The target was an XdhC Rossmann domain-containing protein from Chloroflexota.

Target sequence: MIIVGAGHIAIPLTTFAKTLNYRVVVIDARAAFATQERFPHADELIVAWPDEILSQRPLYPSTSVAVLTHDPKFDEPTLKVLLERHTGYIGAIGSRKTSAERAERLKQQGLSPEQLERIHGPIGLNIGATSPEEIALAIIAQIVAYRHDKQP

Starting minibinder: SMSEEEEERRKQRKAYAILLAILNALLSSPFFKKAEEEEKNGKATKETKRALRLKKFLKRMKKKIEKKAAS

Here is the predicted structure of the unmutated complex.
Amino acid sequence: MIIVGAGHIAIPLTTFAKTLNYRVVVIDARAAFATQERFPHADELIVAWPDEILSQRPLYPSTSVAVLTHDPKFDEPTLKVLLERHTGYIGAIGSRKTSAERAERLKQQGLSPEQLERIHGPIGLNIGATSPEEIALAIIAQIVAYRHDKQP
Amino acid sequence: SMSEEEEERRKQRKAYAILLAILNALLSSPFFKKAEEEEKNGKATKETKRALRLKKFLKRMKKKIEKKAAS
């Protein structure tokens, strides 16, 4: 599992994912957020521009990516790289309005409707989540459901 | 073929079942068992306390989802 954005949601999400035996990579361009103190349980912790590192890294249909940065400067380049590759689950944080506006901007960048449909946005199961822990639980549950639906 | 209401209820039941399975798997983790032993033995650290708070949260969510699944 790859978590883009080392904010408040990423911490419990990493805990839940590790608890379920995922290998977890956390990526953030901001060194103050992607720290060993905040993520002692992550398998990899990368301070880098997410689109740059993800364009260089092997991504598989079994790879799940949660984009949690809340910033179009990071989110849109990251999603474009992911959608141009055979990445498995792709989720992106944002309201329904933000998700629709982001999809329209990505369409203007040449992404097809079929590619854009791969984005789970708003990320996570709709359980009325408000706290970082609730949102992280909704995300991990959606990823597990996605993998079950994709198994033969 | 199923009505739209029956299909939506099926999807919702599936979502709750998956969520409950995840909550049960998380709550059964050795991570929380270790934290409980540390507290019982008077060896609780700052990390122990954070783990126990997270376990309380997961227990509350399990009860909430069980009620929703039953209604």
């Amino acid at each position: 599992m790859i978590i883009v954005g080392a904010g408040h949601i990423a911490i419990p999400l990493t805990t839940f994912a590790k608890t379920l035996n995922y290998r977890v990579v956390v990526i953030d361009a901001r060194a103050a957020f992607a720290t060993q103190e905040r993520f002692p349980h992550a398998d990899e912790l990368i301070v880098a521009w997410p689109d740059e590192i993800l364009s260089q890294r092997p991504l598989y249909p079994s790879t799940s990516v949660a984009v949690l940065t809340h910033d179009p400067k990071f989110d849109e380049p990251t999603l474009k790289v992911l959608l141009e590759r055979h990445t498995g689950y792709i989720g992106a944080i944002g309201s329904r309005k933000t998700s629709a506006e982001r999809a329209e901007r990505l369409k203007q960048q040449g992404l097809s409707p079929e590619q854009l449909e791969r984005i789970h946005g708003p990320i996570g199961l709709n359980i009325g989540a408000t706290s970082p822990e609730e949102i992280a639980l909704a995300i991990i549950a959606q990823i597990v459901a996605y993998r079950h639906d994709k198994q033969p | 073929s199923m009505s739209e209401e029956e299909e939506e209820r099926r999807k919702q039941r599936k979502a709750y079942a998956i969520l409950l399975a995840i909550l049960n798997a998380l709550l059964s983790s050795p991570f929380f068992k270790k934290a409980e032993e540390e507290e019982k033995n008077g060896k609780a650290t700052k990390e122990t306390k954070r783990a126990l708070r997270l376990k309380k949260f997961l227990k509350r969510m399990k009860k909430k989802i069980e009620k929703k699944a039953a209604s």

All structures and binding outcomes here were predicted by computation, and none was measured.

## Mutant 1: L26H

Honestly, the L26H mutant looked like a big step backward in predicted binding. In the starting design, which served as the baseline, L26 on helix 1 lay against target F16, T19 and L20. With histidine, the binder could not be placed reliably, perhaps because a polar ring suited this mostly greasy patch poorly.

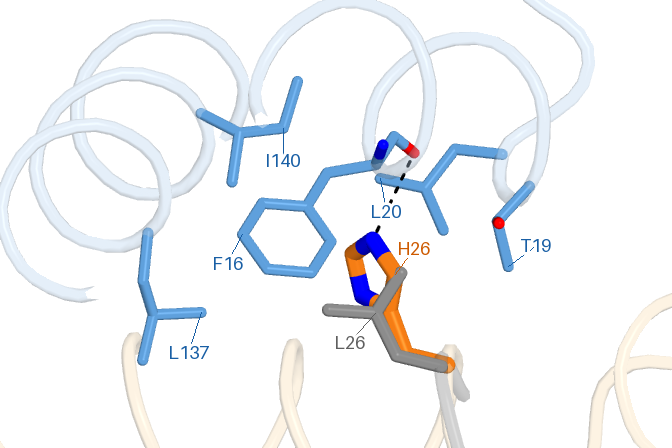
L26H near target F16, T19 and L20, with the old side chain gray, the new one orange and target residues blue. Only one of the repeated predictions is pictured each time, with dashes for its possible hydrogen bonds; only those that persist from model to model count as bonds in the text.

## Mutant 2: L26V+S29D

Against the baseline, L26V+S29D was predicted to leave a much poorer binder. No trustworthy complex emerged. Valine shortened the side chain facing target F16 and L20, while aspartate charged a loop position that had grazed target T19. Either could have been responsible.

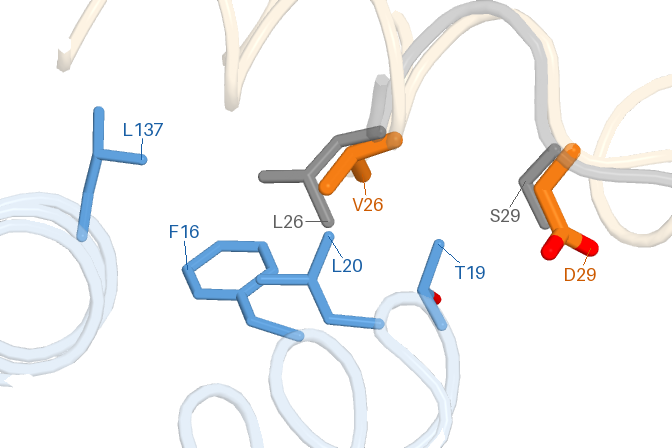
L26V+S29D beside target F16, T19, L20 and L137.

## Mutant 3: S29H

The S29H variant's predicted engagement with the target faded sharply. Serine had only brushed target T19, yet histidine left the binding mode uncertain. The loop may have had little room for a ring.

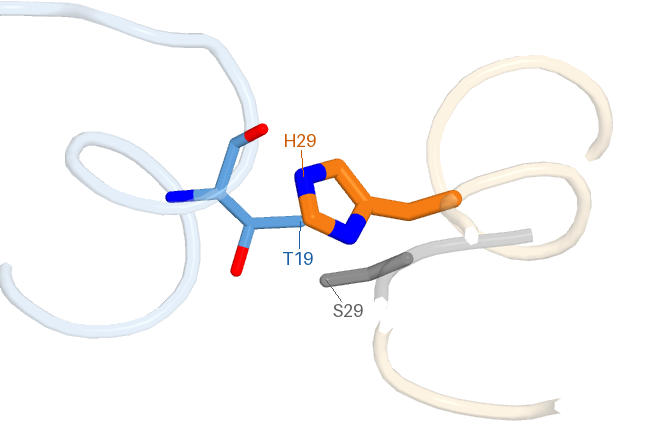
S29H next to target T19.

## Mutant 4: S29T

The S29T mutant looked like a major setback in the predictions. Threonine, just a methyl group larger than serine, made fuller contact with target T19, so the contacts did not explain the drop.

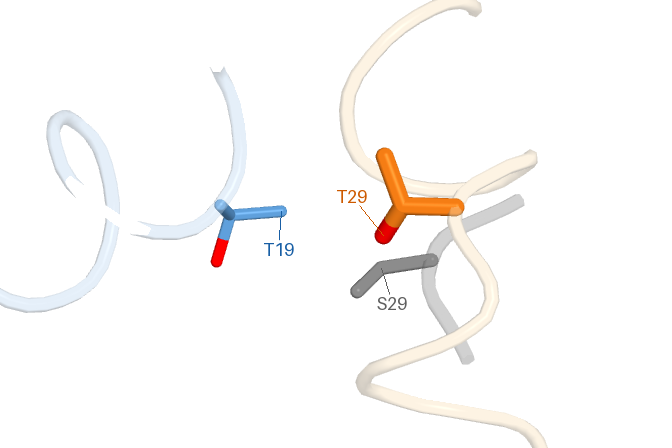
S29T alongside target T19.

## Mutant 5: F57M

Compared with the baseline, F57M was expected to bind far more weakly. On helix 3, methionine met target E133 and E134 as phenylalanine had, while binder L54 picked up target E133 and binder L58 reached target L137. A flat ring may have covered the glutamates' carbon stems better, but the contacts alone showed no reason for such a loss.

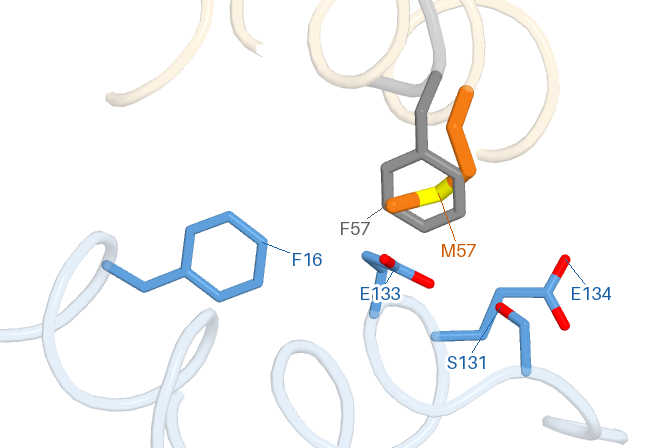
F57M with target F16, E133 and E134.

## Mutant 6: L23Q+F57A

The L23Q+F57A variant's modelled grip on the target weakened. Glutamine kept position 23 against target L137, though with a polar tip, while alanine gave up target E133 and E134. Binder L54 and L58 again gained target E133 and L137, respectively. The decline was milder than for F57M alone, so side-chain size at 57 was no simple guide.

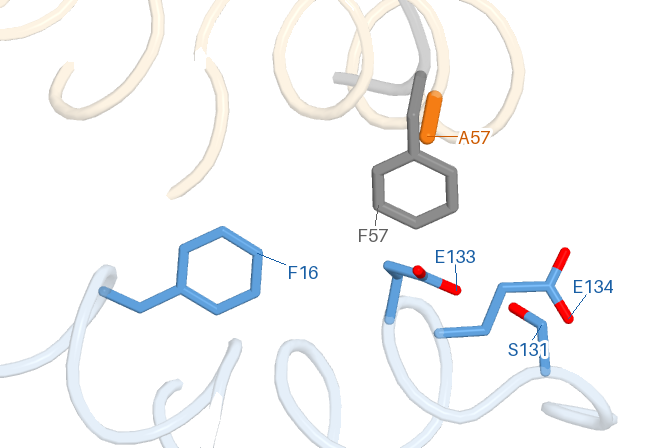
F57A near target F16, E133 and E134.

## Mutant 7: I18Q+L19M+I22V+L26Y

Frankly, I18Q+L19M+I22V+L26Y looked like a large step backward for predicted binding. It rebuilt the face of helix 1, where I18 had met target A145, L19 had met target I127, L137 and A141, and I22 and L26 had shared target L20. The complex became uncertain, and no single replacement could be blamed.

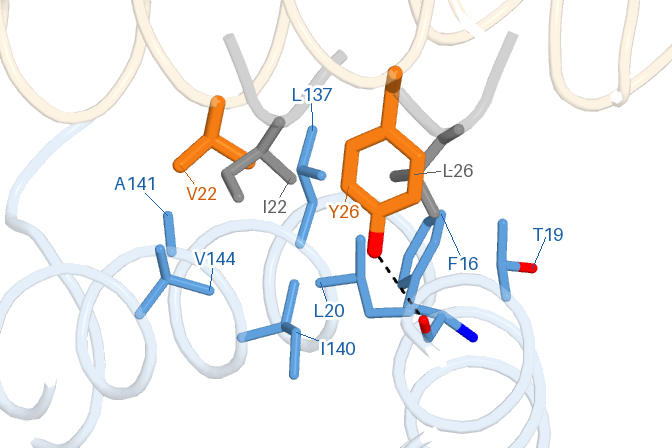
L26Y and I22V among target F16, T19, L20, A141 and V144.

## Mutant 8: S29E+F57W

Next to the baseline, S29E+F57W was predicted to be a much poorer binder. It added charge near target T19 and a larger ring by target E133 and E134. Either might have disturbed the fit, but there was no dependable arrangement to inspect.

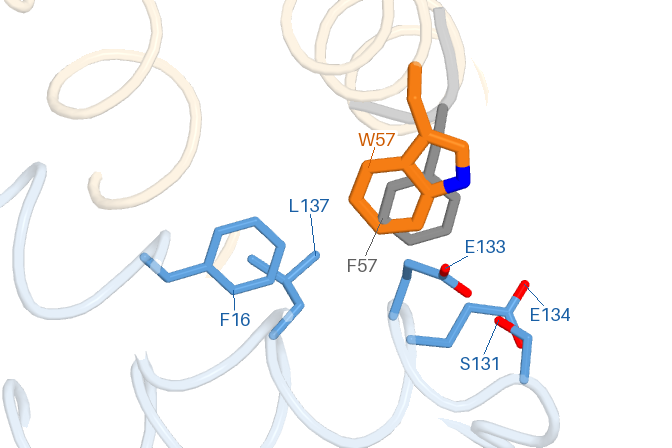
F57W beside target F16, E133, E134 and L137.

## Mutant 9: L54N+M61V

The L54N+M61V variant's computed engagement fell steeply. On helix 3, L54 had covered target T15 and F16, and M61 had reached target L137. Making one polar and the other shorter plausibly eroded that hydrophobic surface, and the binder found no convincing position.

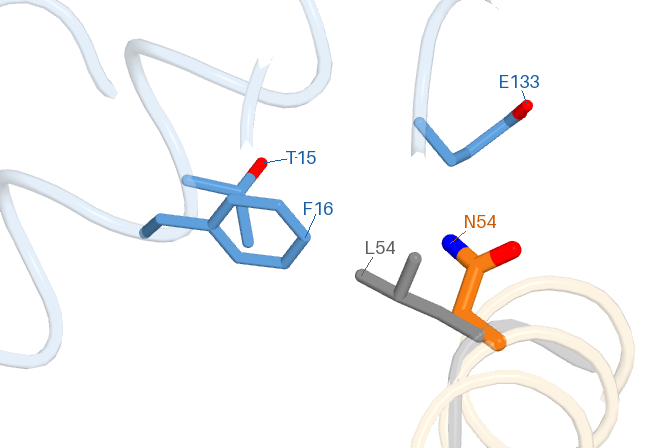
L54N, with the variant laid onto the earlier design's pose, near target T15, F16 and E133.

## Mutant 10: F31V

The F31V mutant looked like a step backward in predicted affinity. F31 on helix 2 had rested against target T15, whereas valine made no lasting contact. It was probably too short to span the gap.

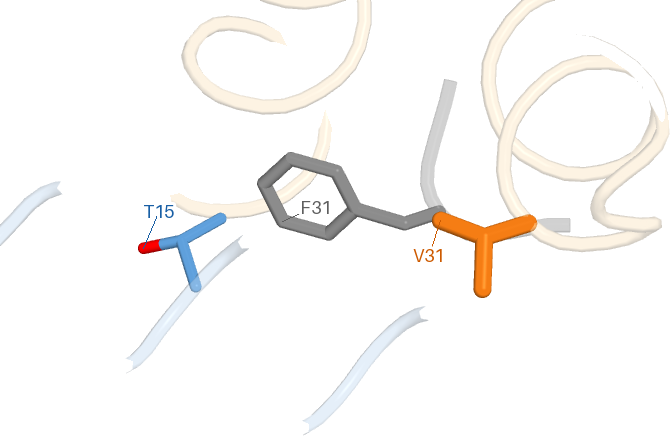
F31V facing target T15.

## Mutant 11: L19I+I22L+L26V+S29A

Against the baseline, L19I+I22L+L26V+S29A was expected to bind far worse. The binder had no well-defined placement along the surface running from target I127 and A141 to T19. All the new side chains were nonpolar, which suggested that shape mattered as well as greasiness.

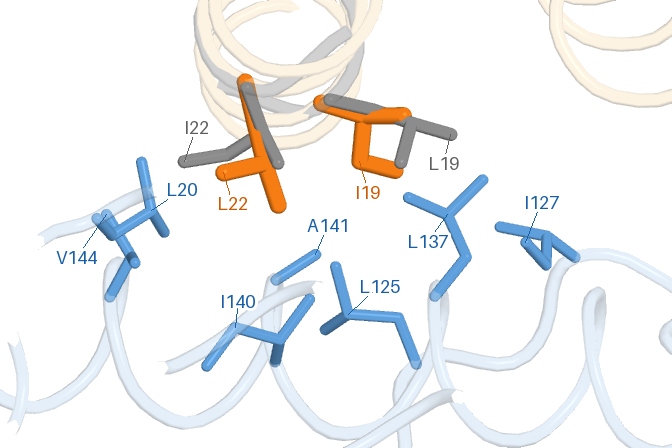
I22L and L19I among target L20, I127, L137, A141 and V144.

## Mutant 12: I22V

The I22V variant's predicted engagement with the target intensified. Valine stayed against target A141 and V144 but no longer touched target L20. Trimming a carbon may have let helix 1 settle more comfortably. The gain also suggested that mutant 7 had suffered from its other replacements or their combination. I22V became the baseline.

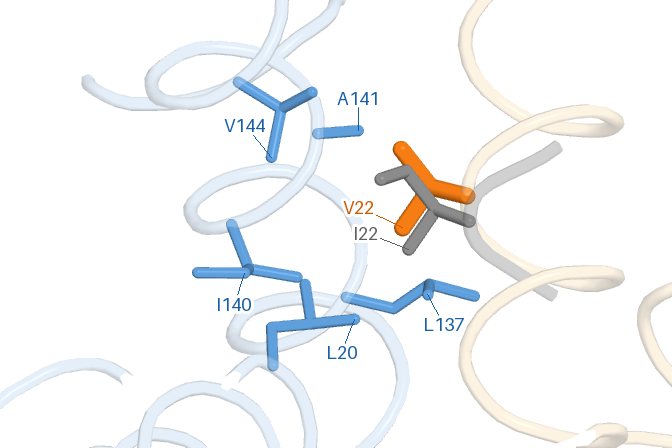
I22V beside target L20, A141 and V144.

## Mutant 13: F31W+L58G

Honestly, F31W+L58G looked like a setback for modelled binding. Tryptophan still reached target T15, and binder L19 picked up target A141, but glycine abandoned target F16. Losing that contact and putting glycine in a helix were plausible costs, though neither replacement was tested alone.

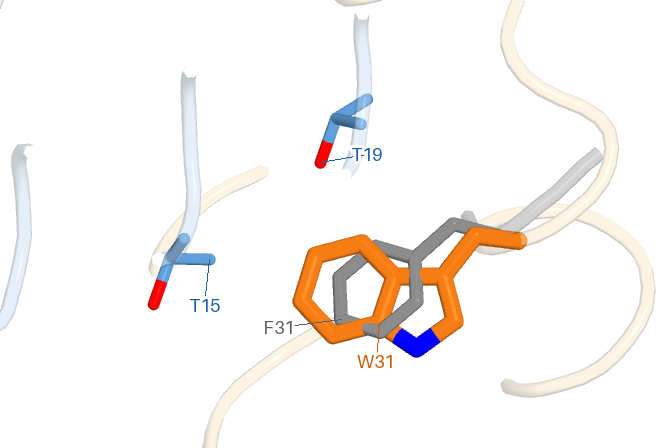
F31W near target T15 and T19.

## Mutant 14: L26M+L58Y

Relative to the baseline, L26M+L58Y was predicted to make a better binder. Methionine kept target F16, T19 and L20 and extended to L137 and I140, perhaps helped by its flexible, unbranched chain. Tyrosine retained target F16 and added contact and a hydrogen bond with target T19.

Elsewhere, binder A15 and I18 gained target L125, and binder Y16 gained target I127. Binder L23, F31 and F57 slipped from target L137, T15 and E134, respectively. The credit could not be divided, and both replacements were carried forward.

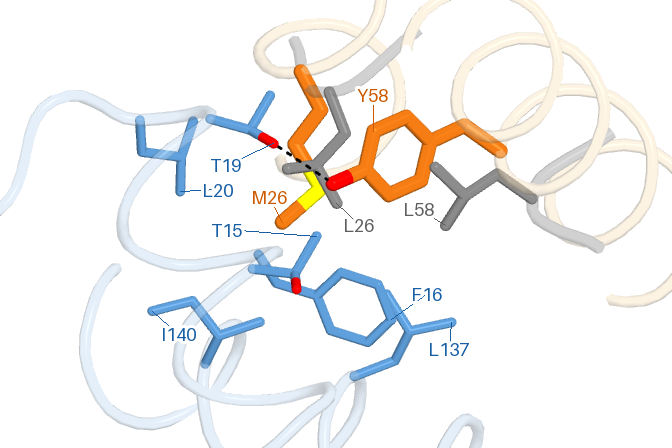
L26M+L58Y with target F16, T19, L20, L137 and I140.

## Mutant 15: Y16R+V22L+A25N+Y58H

The Y16R+V22L+A25N+Y58H variant's expected hold on the target faded badly. Binder Y16 had touched target I127, V22 had fitted against target A141 and V144, A25 had skimmed target L20, and Y58 had hydrogen-bonded to target T19. Added polarity or crowding at 22 could have hurt, but the predicted complex was too uncertain to tell.

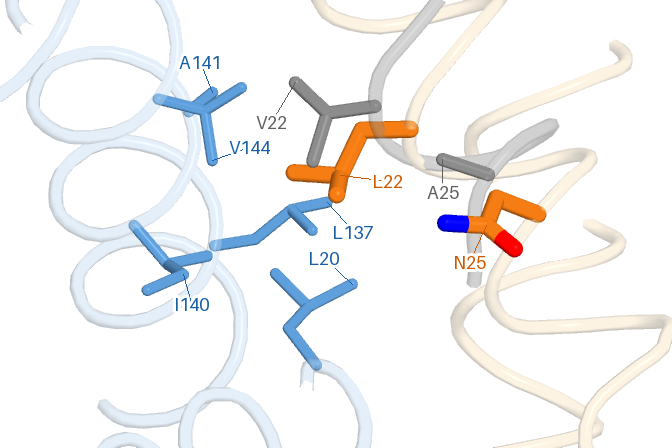
V22L and A25N near target L20, A141 and V144.

## Mutant 16: A15V+L23I+K49F+Y58L

The A15V+L23I+K49F+Y58L mutant looked like an improvement in predicted binding. Valine offered target L125 a larger nonpolar group, and isoleucine firmed up a marginal contact with target L137. Position 49 had no steady partner on the target before or after. Restoring L58 kept target F16 but gave up the hydrogen bond to T19, which was evidently dispensable here.

Binder L19, S29 and F31 gained target L125, T19 and T15, respectively, while binder Y16, I18 and M26 lost target I127, L125 and L137. The whole set entered the baseline, with no individual contribution isolated.

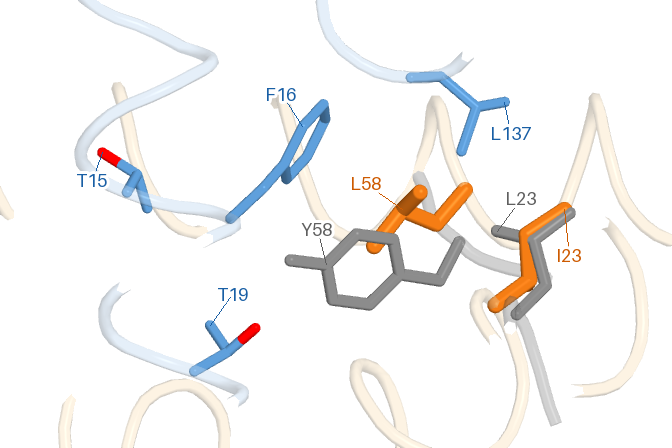
Y58L and L23I beside target F16, T19 and L137.

## Mutant 17: L19E+F32R+R50Q+F57W

Against the baseline, L19E+F32R+R50Q+F57W was predicted to leave a far poorer binder. Glutamate kept target I127 but lost L125 and L137, arginine let go of target T19, and glutamine dropped faint contacts around target R38. Tryptophan preserved phenylalanine's partners.

Binder M26, S29 and F31 also lost contacts, and gains elsewhere, including a hydrogen bond from binder Q12 to the backbone of target N126, did not compensate. Charging the hydrophobic positions 19 and 32 was a plausible cause.

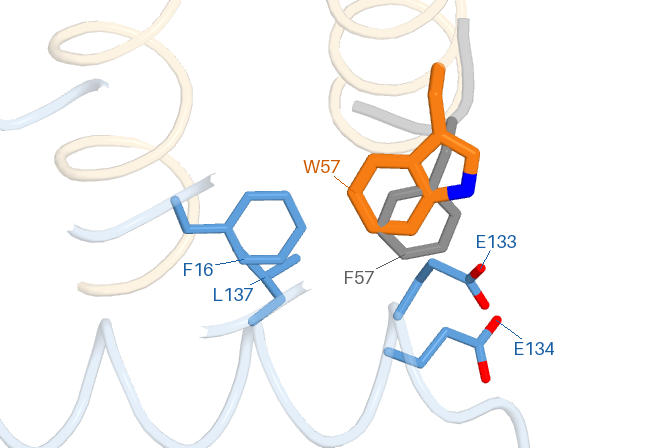
F57W against target F16, E133, E134 and L137.

## Mutant 18: R50V

The R50V variant's predicted engagement remained about steady. Arginine on helix 3 had only skimmed target E37, R38 and P40, and valine had no persistent contact. Those glancing interactions apparently contributed little, and the baseline was kept.

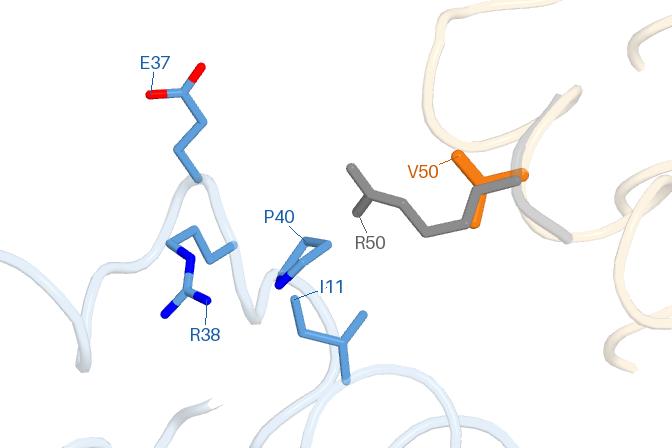
R50V near target E37, R38 and P40.

## Mutant 19: S29T+F31Y+T45N+R50K

Honestly, S29T+F31Y+T45N+R50K looked like a wash for predicted binding. Threonine stayed on target T19, tyrosine kept target T15 and T19 but lost H41, and neither N45 nor K50 engaged steadily. Binder I18 gained target L125, while binder M26 and F32 lost target T19 and M26 also lost target I140. S29T had been costly in mutant 4, so its effect seemed to depend on the surrounding sequence. The baseline stood.

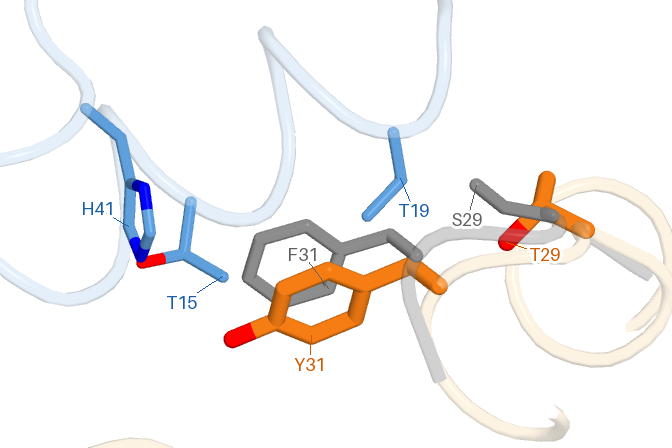
F31Y and S29T beside target T15, T19 and H41.

## What the predictions favored

The best design was mutant 16, which differed from the start by A15V+I22V+L23I+L26M+K49F. It had a confidently modelled interface and was predicted to bind far better than the starting design.

Final sequence: SMSEEEEERRKQRKVYAILLAVINAMLSSPFFKKAEEEEKNGKATKETFRALRLKKFLKRMKKKIEKKAAS

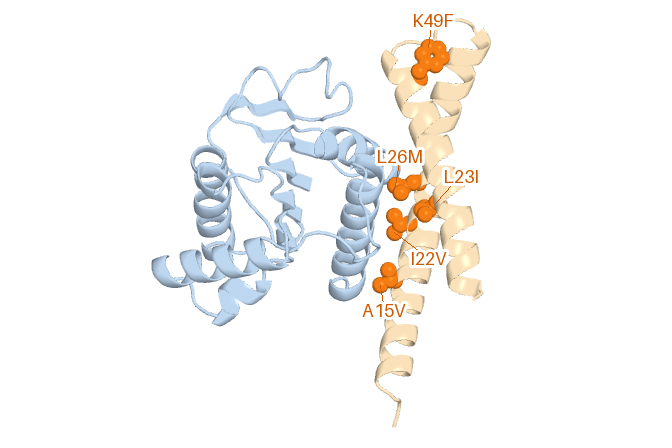
The final complex, with the target pale blue, the binder pale orange and side chains that differ from the start as orange spheres.

The predictions favored a closely fitted, largely hydrophobic face. On binder helix 1, that meant aliphatic V15, L19 and I23 against the patch of target L125, I127 and L137, with I18 over target A141 and A145. A small valine at 22 suited target A141 and V144, and was the only gain traced to a single replacement. Flexible, nonpolar M26 spanned target F16, T19, L20 and I140.

Around target T15 and T19, the models favored aromatic rings at binder 31 and 32, with serine the safest choice at 29. On helix 3, they favored leucines at 54 and 58 against target F16, phenylalanine at 57 over target F16, E133, E134 and L137, and methionine at 61 against target L137. Position 50 tolerated change.

The clearest things to avoid were histidine at binder 26 or 29, valine at 31 and methionine at 57. Charged or polar groups at 19, 32 and 54, leucine at 22 and glycine at 58 also accompanied weaker predicted binding, though only in combination with other replacements.